Q: The target is an Actinomycetes tRNA-(guanine-N1)-methyltransferase, or possibly one domain of it: MSGGVSIDIGRVDEIPVGEGRTFAIDGTQIAVFRLRDDSLRAVDAVCPHKGGPLADGLADARVIVCPLHNHTFDLCTGTEVSGAQMSVRSYPVEAVDGTIRVTL

The starting design is an antibody Fv: VH: DVHLQESGPGLVKPSQSLSLTCYVTGYSMNSHTAWTWIRQFPGNKLEWMGYIFKSGFTNYNPSLKNRISITRDTSKNQFFLKLNSVTAEDTASYYCAAHIFSEDEDMDYWGQGTTLTVSS VL: QIVLTQSPAIMSASPGEKVTLTCSASSTIRFNDLYWYQQKPGSSPKLWIYSTSNLASGVPARFSGSGSGTSYSLTISSLEAEDGASYFCHQNNTPPWTFGGGTKLEIK

Co-folded model of the target and the binder:
């Protein structure tokens, strides 16, 4: 099977520094976070607990905190950090000439 | 006191769209509340239709995904349901609800419901 | 999606009897996020039990909830006339959120 598919999903400047935004592509919702060093992180937008909106949560360089019940996921691995057995998918993401490119 | 009230037509013709408004008082839209539409069919089956958060983030029942749109107007403290291409199978009582999430306790508030009939 | 099955659809019991309503899920519900709603005719559903075993505000102590995984129940220790209603189980752990088909409890 081929590797992941890279898709341009929007502009980096749509995301204020320190915040996240949800992008919908082909029925999948992806949260993209713009960190304070201008690096990007991308995970599933839908929290596996209750469907909370991860892009609306608080992120730093390592984790995203869901705004509903504070479940916290590692942005690189997607794993919930407190030992709950749940995870989100983490996606490769980069900025290419100001455009957000995600690999699915 | 949190209060939700549905408003819309009582009757819609097949192939048209139904539109409902939920008026919310006593509680302002915030980031930890799912503003939700639920319907109840004749025979009492309940179906979650979808929700919207204050940010505009939505999630819909896959059975409705190509026909449903939920929107909100935070300045009016209202949220809306649109369902396209209706058939008689969409005849139901429609409820709006607020599902308030917190670390200690989740709380629900429901409207009284409004009956929507799809008929020629 | 998680399908919730409640049976029987209609149950009759007399005041003072112990009544147990059941709800089975097609897959595991994590975090005990199985809820119960009570609905009387002409009214919207009311949250009755949240997170499997916690009574919502104002719910009489004769009600209790239990279960885990795929098997859940609501128990009324001594039935009272005002308990006649339809009871729905609901999971809001994993979208799409789903409801059981309900059990209508009739008082003899």
């Amino acid at each position: 099977m081929s590797g992941g598919v890279s898709i341009d999903i929007g502009r980096v400047d749509e995301i204020p520094v320190g915040e996240g935004r949800t992008f919908a592509i082909d029925g999948t919702q992806i949260a993209v976070f713009r960190l304070r060093d201008d690096s990007l992180r991308a995970v599933d937008a839908v929290c596996p607990h209750k469907g909370g909106p991860l892009a609306d949560g608080l992120a730093d360089a390592r984790v995203i905190v869901c705004p509903l019940h504070n479940h916290t996921f590692d942005l690189c691995t997607g794993t919930e950090v407190s030992g709950a057995q749940m995870s989100v998918r983490s996606y490769p993401v980069e900025a290419v000439d100001g455009t957000i490119r995600v690999t699915l | 006191d949190v209060h939700l009230q549905e408003s819309g037509p009582g009757l819609v013709k097949p192939s048209q769209s139904l539109s409902l408004t939920c008026y919310v008082t006593g509680y302002s839209m915030n980031s930890h509340t799912a503003w939700t539409w639920i319907r109840q069919f004749p025979g009492n089956k309940l179906e979650w239709m979808g929700y919207i958060f204050k940010s505009g983030f939505t999630n819909y029942n896959p059975s409705l995904k190509n026909r449903i749109s939920i929107t909100r107007d935070t300045s009016k403290n209202q949220f809306f349901l649109k369902l396209n291409s209706v058939t008689a199978e969409d005849t139901a009582s429609y409820y709006c609800a607020a599902h308030i999430f917190s670390e200690d306790e989740d709380m629900d508030y429901w409207g009284q419901g409004t009956t929507l009939t799809v008929s020629s | 999606q998680i399908v919730l099955t409640q049976s029987p659809a209609i149950m009759s019991a007399s005041p003072g009897e112990k009544v147990t309503l059941t709800c089975s899920a097609s897959s595991t519900i994590r975090f005990n996020d199985l809820y119960w709603y009570q609905q009387k005719p002409g009214s919207s559903p009311k949250l009755w039990i949240y997170s499997t075993s916690n009574l919502a505000s104002g719910v009489p102590a004769r009600f209790s909830g239990s279960g885990s995984g795929t098997s859940y129940s609501l128990t009324i220790s001594s039935l009272e006339a005002e308990d006649g209603a339809s009871y729905f189980c609901h999971q809001n752990n994993t979208p799409p959120w789903t409801f059981g088909g309900g059990t209508k409890l009739e008082i003899k």

How does it sit?

A: All structures and binding effects here come from a prediction model, with none measured in a laboratory. Numbering runs sequentially along each chain, and residues without VH or VL belong to the target.

The Fv covers a site made mostly of loops. Lys50 forms salt bridges with VH Asp106 and VL Asp33, and hydrogen bonds with VL Tyr35, Asn92 and Asn93. Around it, VH Phe53, VH Phe57, VH Phe101 and VL Phe31 lie against the target surface.

Q: What does VH Phe53 to Met, in CDR-H2, do?

A: Predicted binding is weaker. The ring rests on Pro53 and Leu68, and with methionine the model cannot place the Fv reliably. A flat, rigid side chain probably suits this nonpolar patch better than a flexible one. The start remains the running best.

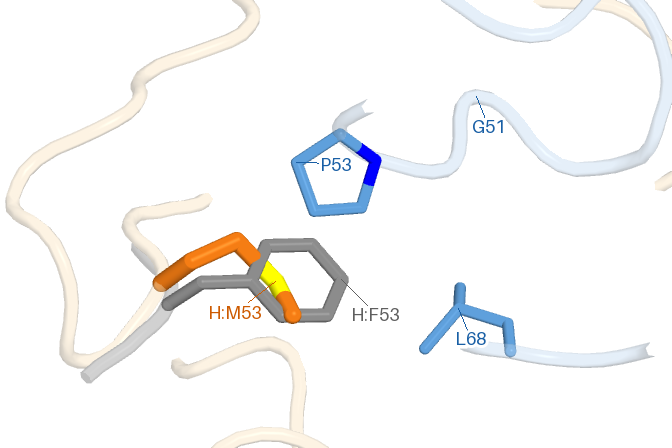
VH Phe53 to Met near Gly51, Pro53 and Leu68, with the old side chain gray, the new orange and target residues blue. Throughout, dashed lines are the polar contacts of just the one model drawn; a bond that most other predictions lack is treated as absent in the text.

Q: And VH Phe57 to Met with VL Asn93 to Tyr?

A: Predicted affinity rises, making this the running best. VH Met57 keeps Pro53 but trades Thr22 and Gln29 for Val46, a natural nonpolar partner. VL Tyr93 preserves the backbone hydrogen bond to Lys50. Elsewhere, VH Tyr51 and VL Trp97 gain contact with Lys50, while VH Asp106 loses its salt bridge. Neither substitution can be credited alone.

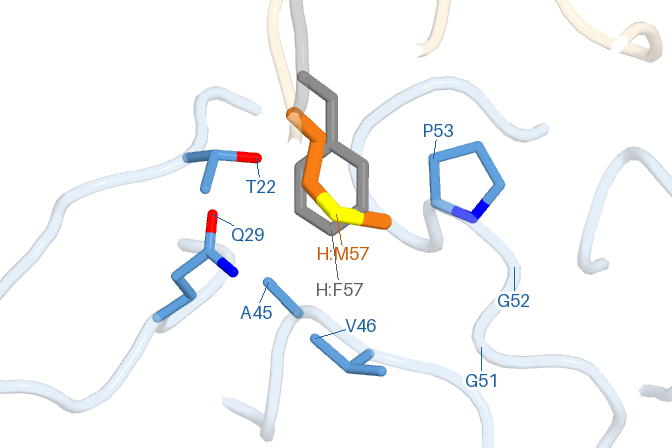
VH Phe57 to Met beside Thr22, Gln29, Val46 and Pro53.

Q: How about VH His32 to Tyr with VL Asp33 to Gln?

A: This design is far less likely to bind, by the model, and is dropped. VH His32 only grazes Pro67 and Leu68, whereas VL Asp33 bonds to His49 and pairs with Lys50. The new placement is uncertain. Removing that negative charge is a plausible cause, though the bulkier tyrosine may contribute.

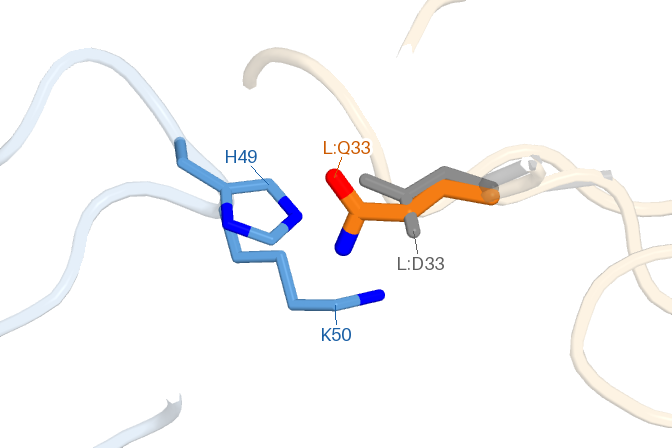
VL Asp33 to Gln, laid onto the earlier pose, with His49 and Lys50.

Q: What about VH Phe101 to Pro with VL Asp33 to Ser?

A: Predicted affinity falls sharply, so the running best stands. No dependable arrangement emerges. Proline cannot replace the CDR-H3 ring's coverage of Lys50, Leu68 and His69, and serine offers Lys50 no countercharge. Either loss could matter.

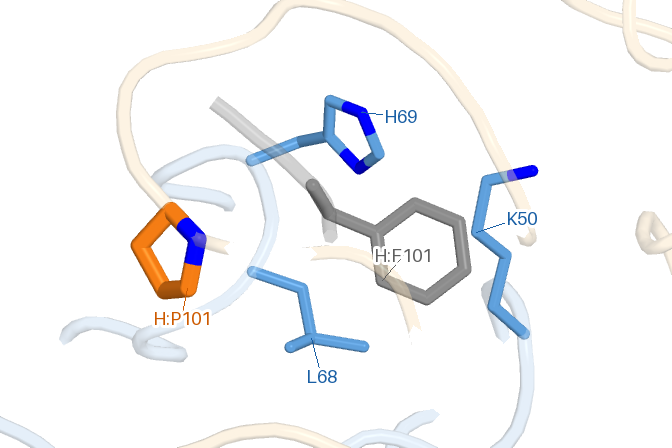
VH Phe101 to Pro, laid onto the earlier pose, with Lys50, Leu68 and His69.

Q: Suppose VH takes Ser31 to Tyr, Tyr51 to Lys, Phe53 to Trp and Glu103 to Asn?

A: Predicted binding is much weaker, and none is kept. The original residues touch Asp56 and Pro67, the Lys50–Gly51 backbone, the Pro53–Leu68 patch and Asn70, respectively. With the new docking unclear, crowding by larger rings and repulsion between lysines are only guesses.

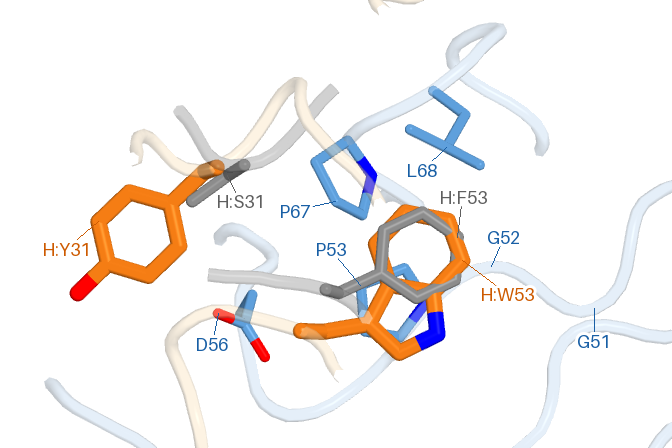
VH Phe53 to Trp and Ser31 to Tyr near Pro53, Asp56, Pro67 and Leu68.

Q: What comes of VH Ser31 to Ile with VL Trp97 to Phe?

A: Predicted affinity is about unchanged, as is the running best. The isoleucine keeps Asp56 but leaves Pro67, and the smaller ring still lies against Lys50. VH Asp106 regains its salt bridge while VL Phe31 loses Ala84, so gains and losses may cancel.

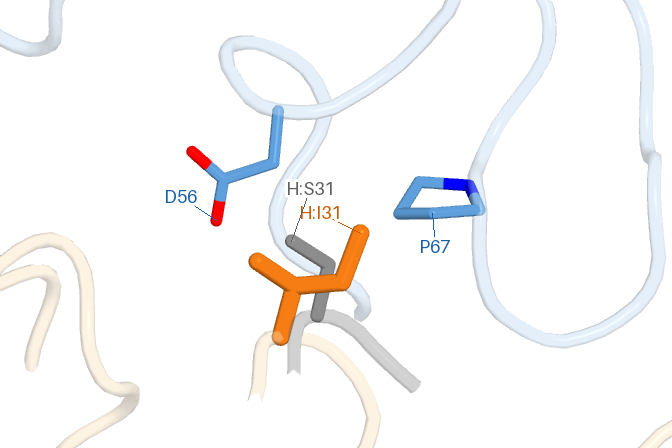
VH Ser31 to Ile beside Asp56 and Pro67.

Q: And VH Glu103 to Asp with VL Tyr93 to Asp?

A: The pair is predicted to diminish binding and is set aside. Both positions keep their hydrogen bonds, to Asn70 and the Lys50 backbone, so direct contacts explain little. VL Arg30 does shift from the Ala84 and Gln85 backbone to Pro48, which may be costly.

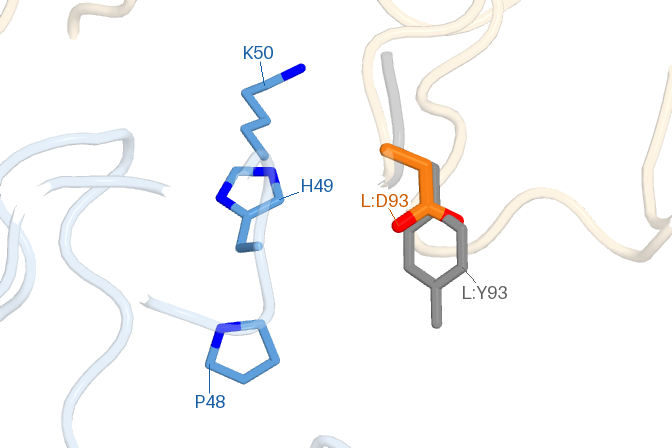
VL Tyr93 to Asp near Pro48, His49 and Lys50.

Q: How does VH Asp106 to Thr with VL Pro95 to Arg fare?

A: By the model, it is much less likely to bind, and it is discarded. VH Asp106 only brushes His69 in the running best, while VL Pro95 sits against Lys50 and Gly51. The new pose is unreliable, but removing an acid and adding a positive charge near Lys50 could both hurt.

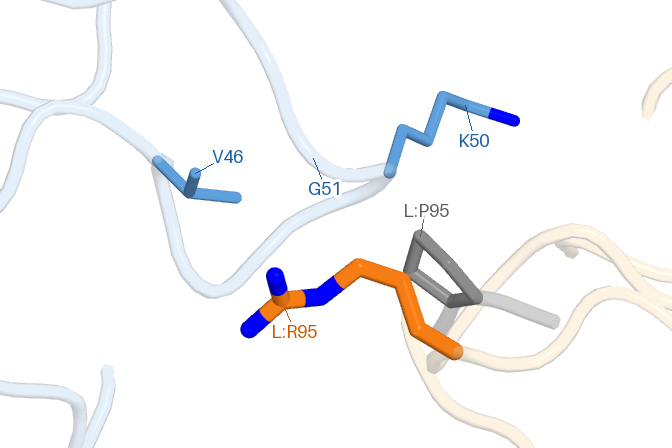
VL Pro95 to Arg near Val46, Lys50 and Gly51.

Q: What about VH Asn59 to Asp with VL Arg30 to Leu?

A: Predicted affinity falls, leaving the running best in place. VH Asn59's faint contacts with Gln29, Val46 and Gly51 disappear. In CDR-L1, leucine's side chain cannot donate arginine's hydrogen bonds to the Ala84 and Gln85 backbone, probably the greater loss.

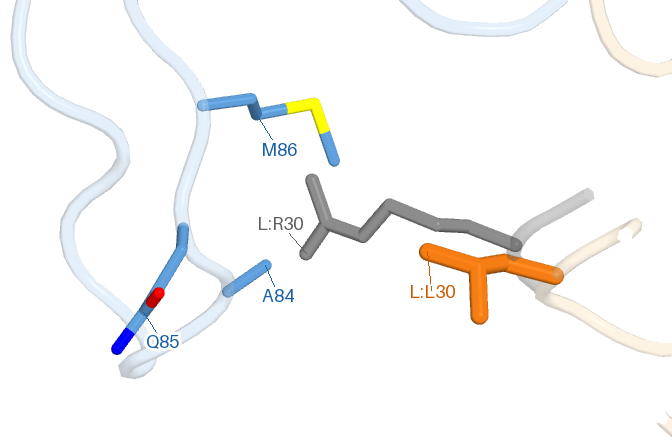
VL Arg30 to Leu beside Ala84, Gln85 and Met86.

Q: And VH Phe101 to Trp with VL Arg30 to Thr?

A: Predicted binding is weaker, so neither carries forward. Tryptophan still covers Lys50, Leu68 and His69, but the short threonine makes no lasting contact, and VH Glu103 lets go of Asn70. Arginine's reach may again be what is missing.

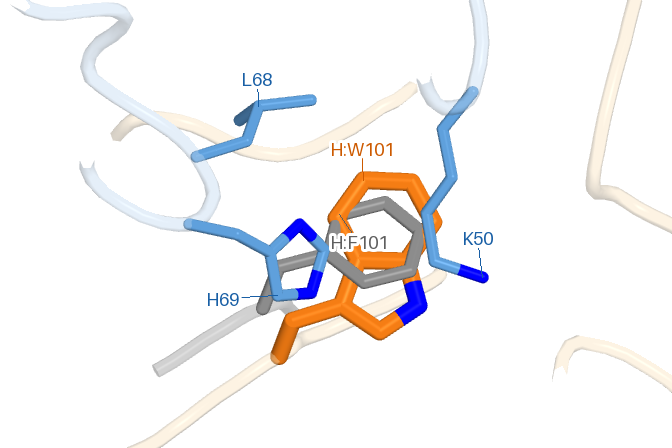
VH Phe101 to Trp against Lys50, Leu68 and His69.

Q: What happens with VH Ser31 to Ile, His99 to Leu and Met107 to Leu, plus VL Trp97 to Phe?

A: The set is predicted to boost binding and becomes the running best. VH Ile31 only skims the target, and VL Phe97 stays on Lys50. That pair was neutral earlier, which points to the leucines in this combination. Neither holds a target contact, so they may act by shaping CDR-H3. VH Asp106 recovers its salt bridge and VH Asn59 bonds to the Gly51 backbone, though VH Phe101 loses His69.

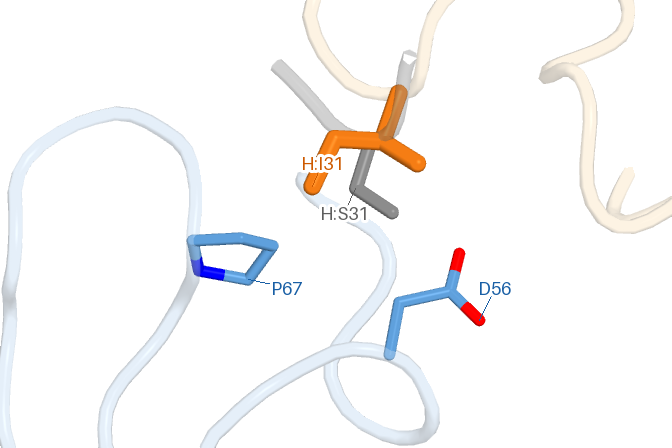
VH Ser31 to Ile with Asp56 and Pro67.

Q: How about VH Met29 to Ser with VH Glu103 to Asp?

A: Predicted affinity rises, and both join the running best. VH position 29 has no stable target contact before or after, and the shorter acid gives up Asn70. Meanwhile VH Asp106 settles against Lys50 and hydrogen-bonds to His69, suggesting an indirect benefit.

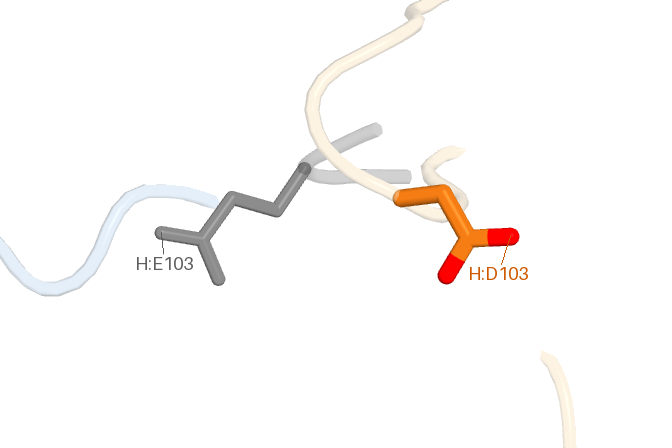
VH Glu103 to Asp, with the old binder laid onto the new pose and no target residue close enough to draw.

Q: And VH Phe53 to Tyr with VH Asn59 to Gly?

A: This design is less likely to bind, by the model, and is not retained. Tyrosine bonds to the Lys50 backbone but leaves Leu68, and glycine forfeits the bond to Gly51. VH Tyr51 loses its own bond to Lys50, so the new hydroxyl may merely displace an existing partner.

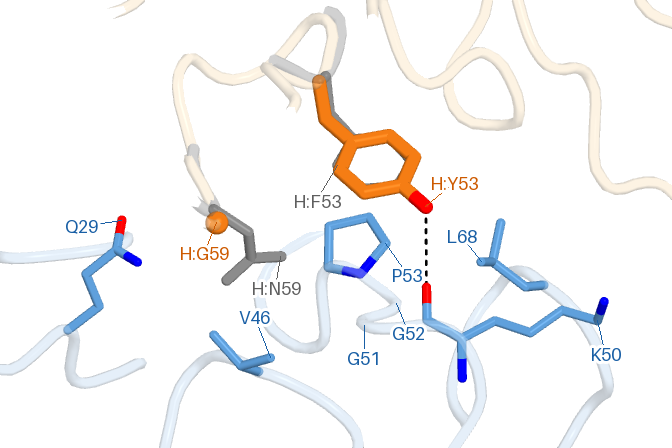
VH Phe53 to Tyr and Asn59 to Gly around Gln29, Lys50, Gly51, Pro53 and Leu68.

Q: What does VL Pro95 to Ile, in CDR-L3, do?

A: Predicted binding is stronger, giving a new running best. Proline touches Lys50 and Gly51, isoleucine only Lys50, and VL Tyr35 loses a hydrogen bond to that lysine. The contacts do not explain the gain; perhaps the loop relaxes without proline's constraint.

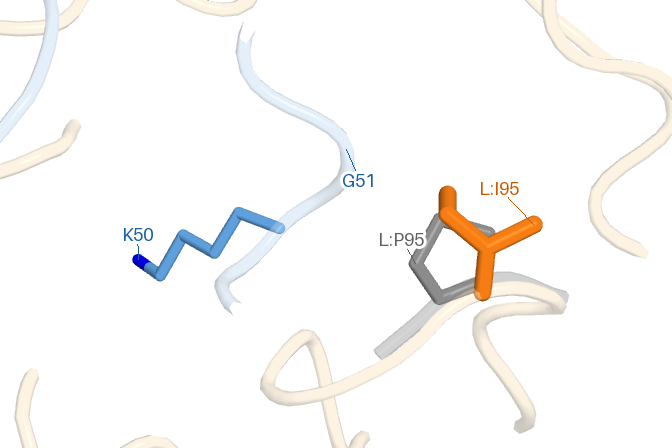
VL Pro95 to Ile beside Lys50 and Gly51.

Q: What of VH Lys54 to Phe with VH Ser102 to Glu?

A: Together they are predicted to boost binding, and both enter the running best. Neither position contacts the target consistently, before or after. VH Phe53 gains Gly51 and VH Asn59 bonds to Gln29, while some packing on Val46 and Lys50 is lost. A more negative binder might suit Lys50, but the cause is unclear.

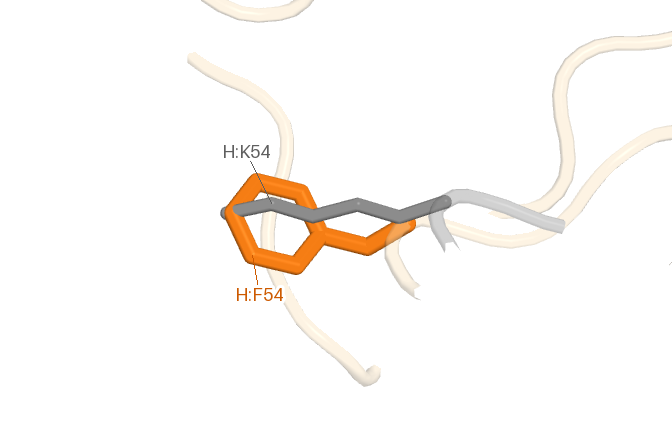
VH Lys54 to Phe, with no target residue close enough to draw.

Q: And VH Phe53 to Met with VH Asp106 to Asn?

A: Predicted affinity falls steeply, so the running best holds. The Fv shifts, and methionine keeps only Leu68, losing Gly51 and Pro53. Neutral asparagine loses both the Lys50 salt bridge and the His69 hydrogen bond. The methionine was unfavorable alone, and the missing charge probably compounds that.

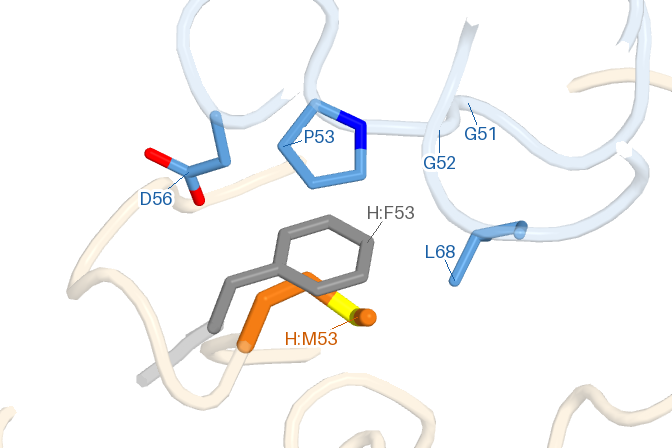
VH Phe53 to Met near Gly51, Pro53, Asp56 and Leu68.

Q: Which design is best overall?

A: The one completed by VH Phe54 and Glu102, with far stronger predicted binding than the start and a confidently modelled interface: VH: DVHLQESGPGLVKPSQSLSLTCYVTGYSSNIHTAWTWIRQFPGNKLEWMGYIFFSGMTNYNPSLKNRISITRDTSKNQFFLKLNSVTAEDTASYYCAALIFEDDEDLDYWGQGTTLTVSS VL: QIVLTQSPAIMSASPGEKVTLTCSASSTIRFNDLYWYQQKPGSSPKLWIYSTSNLASGVPARFSGSGSGTSYSLTISSLEAEDGASYFCHQNYTIPFTFGGGTKLEIK

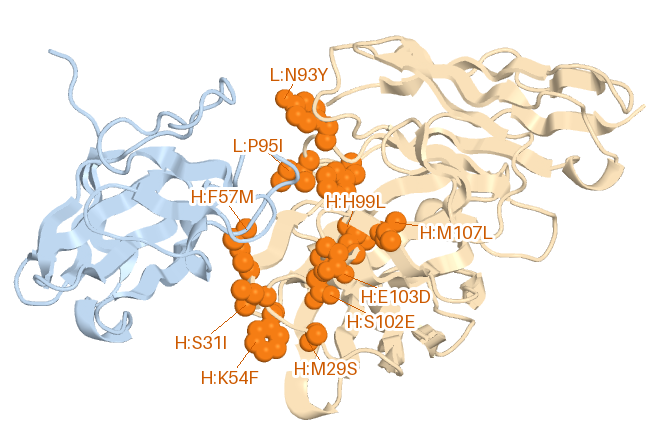
The final complex, with the target pale blue, the binder pale orange and side chains differing from the start as orange spheres.

Q: What does this target want from a binder?

A: The predictions favor surrounding Lys50 with acids at VL 33 and VH 106, hydrogen-bonding side chains at VH 51 and VL 92, and a ring at VL 97. They favor phenylalanine at VH 53 over Pro53 and Leu68, and an aromatic at VH 101 over Leu68 and His69. At the edges, VL Arg30 reaches the Ala84–Gln85 backbone, VL Phe31 covers His49, His71 and Met86, and VH Asn59 links Gln29 and Gly51. Nonpolar VH Met57 and VL Ile95 fit the site, and positions without direct contact are worth varying.

The predictions disfavor methionine at VH 53 and, on evidence from combined substitutions, neutralizing either acid, shortening VL Arg30, putting proline at VH 101 or adding positive charge near Lys50.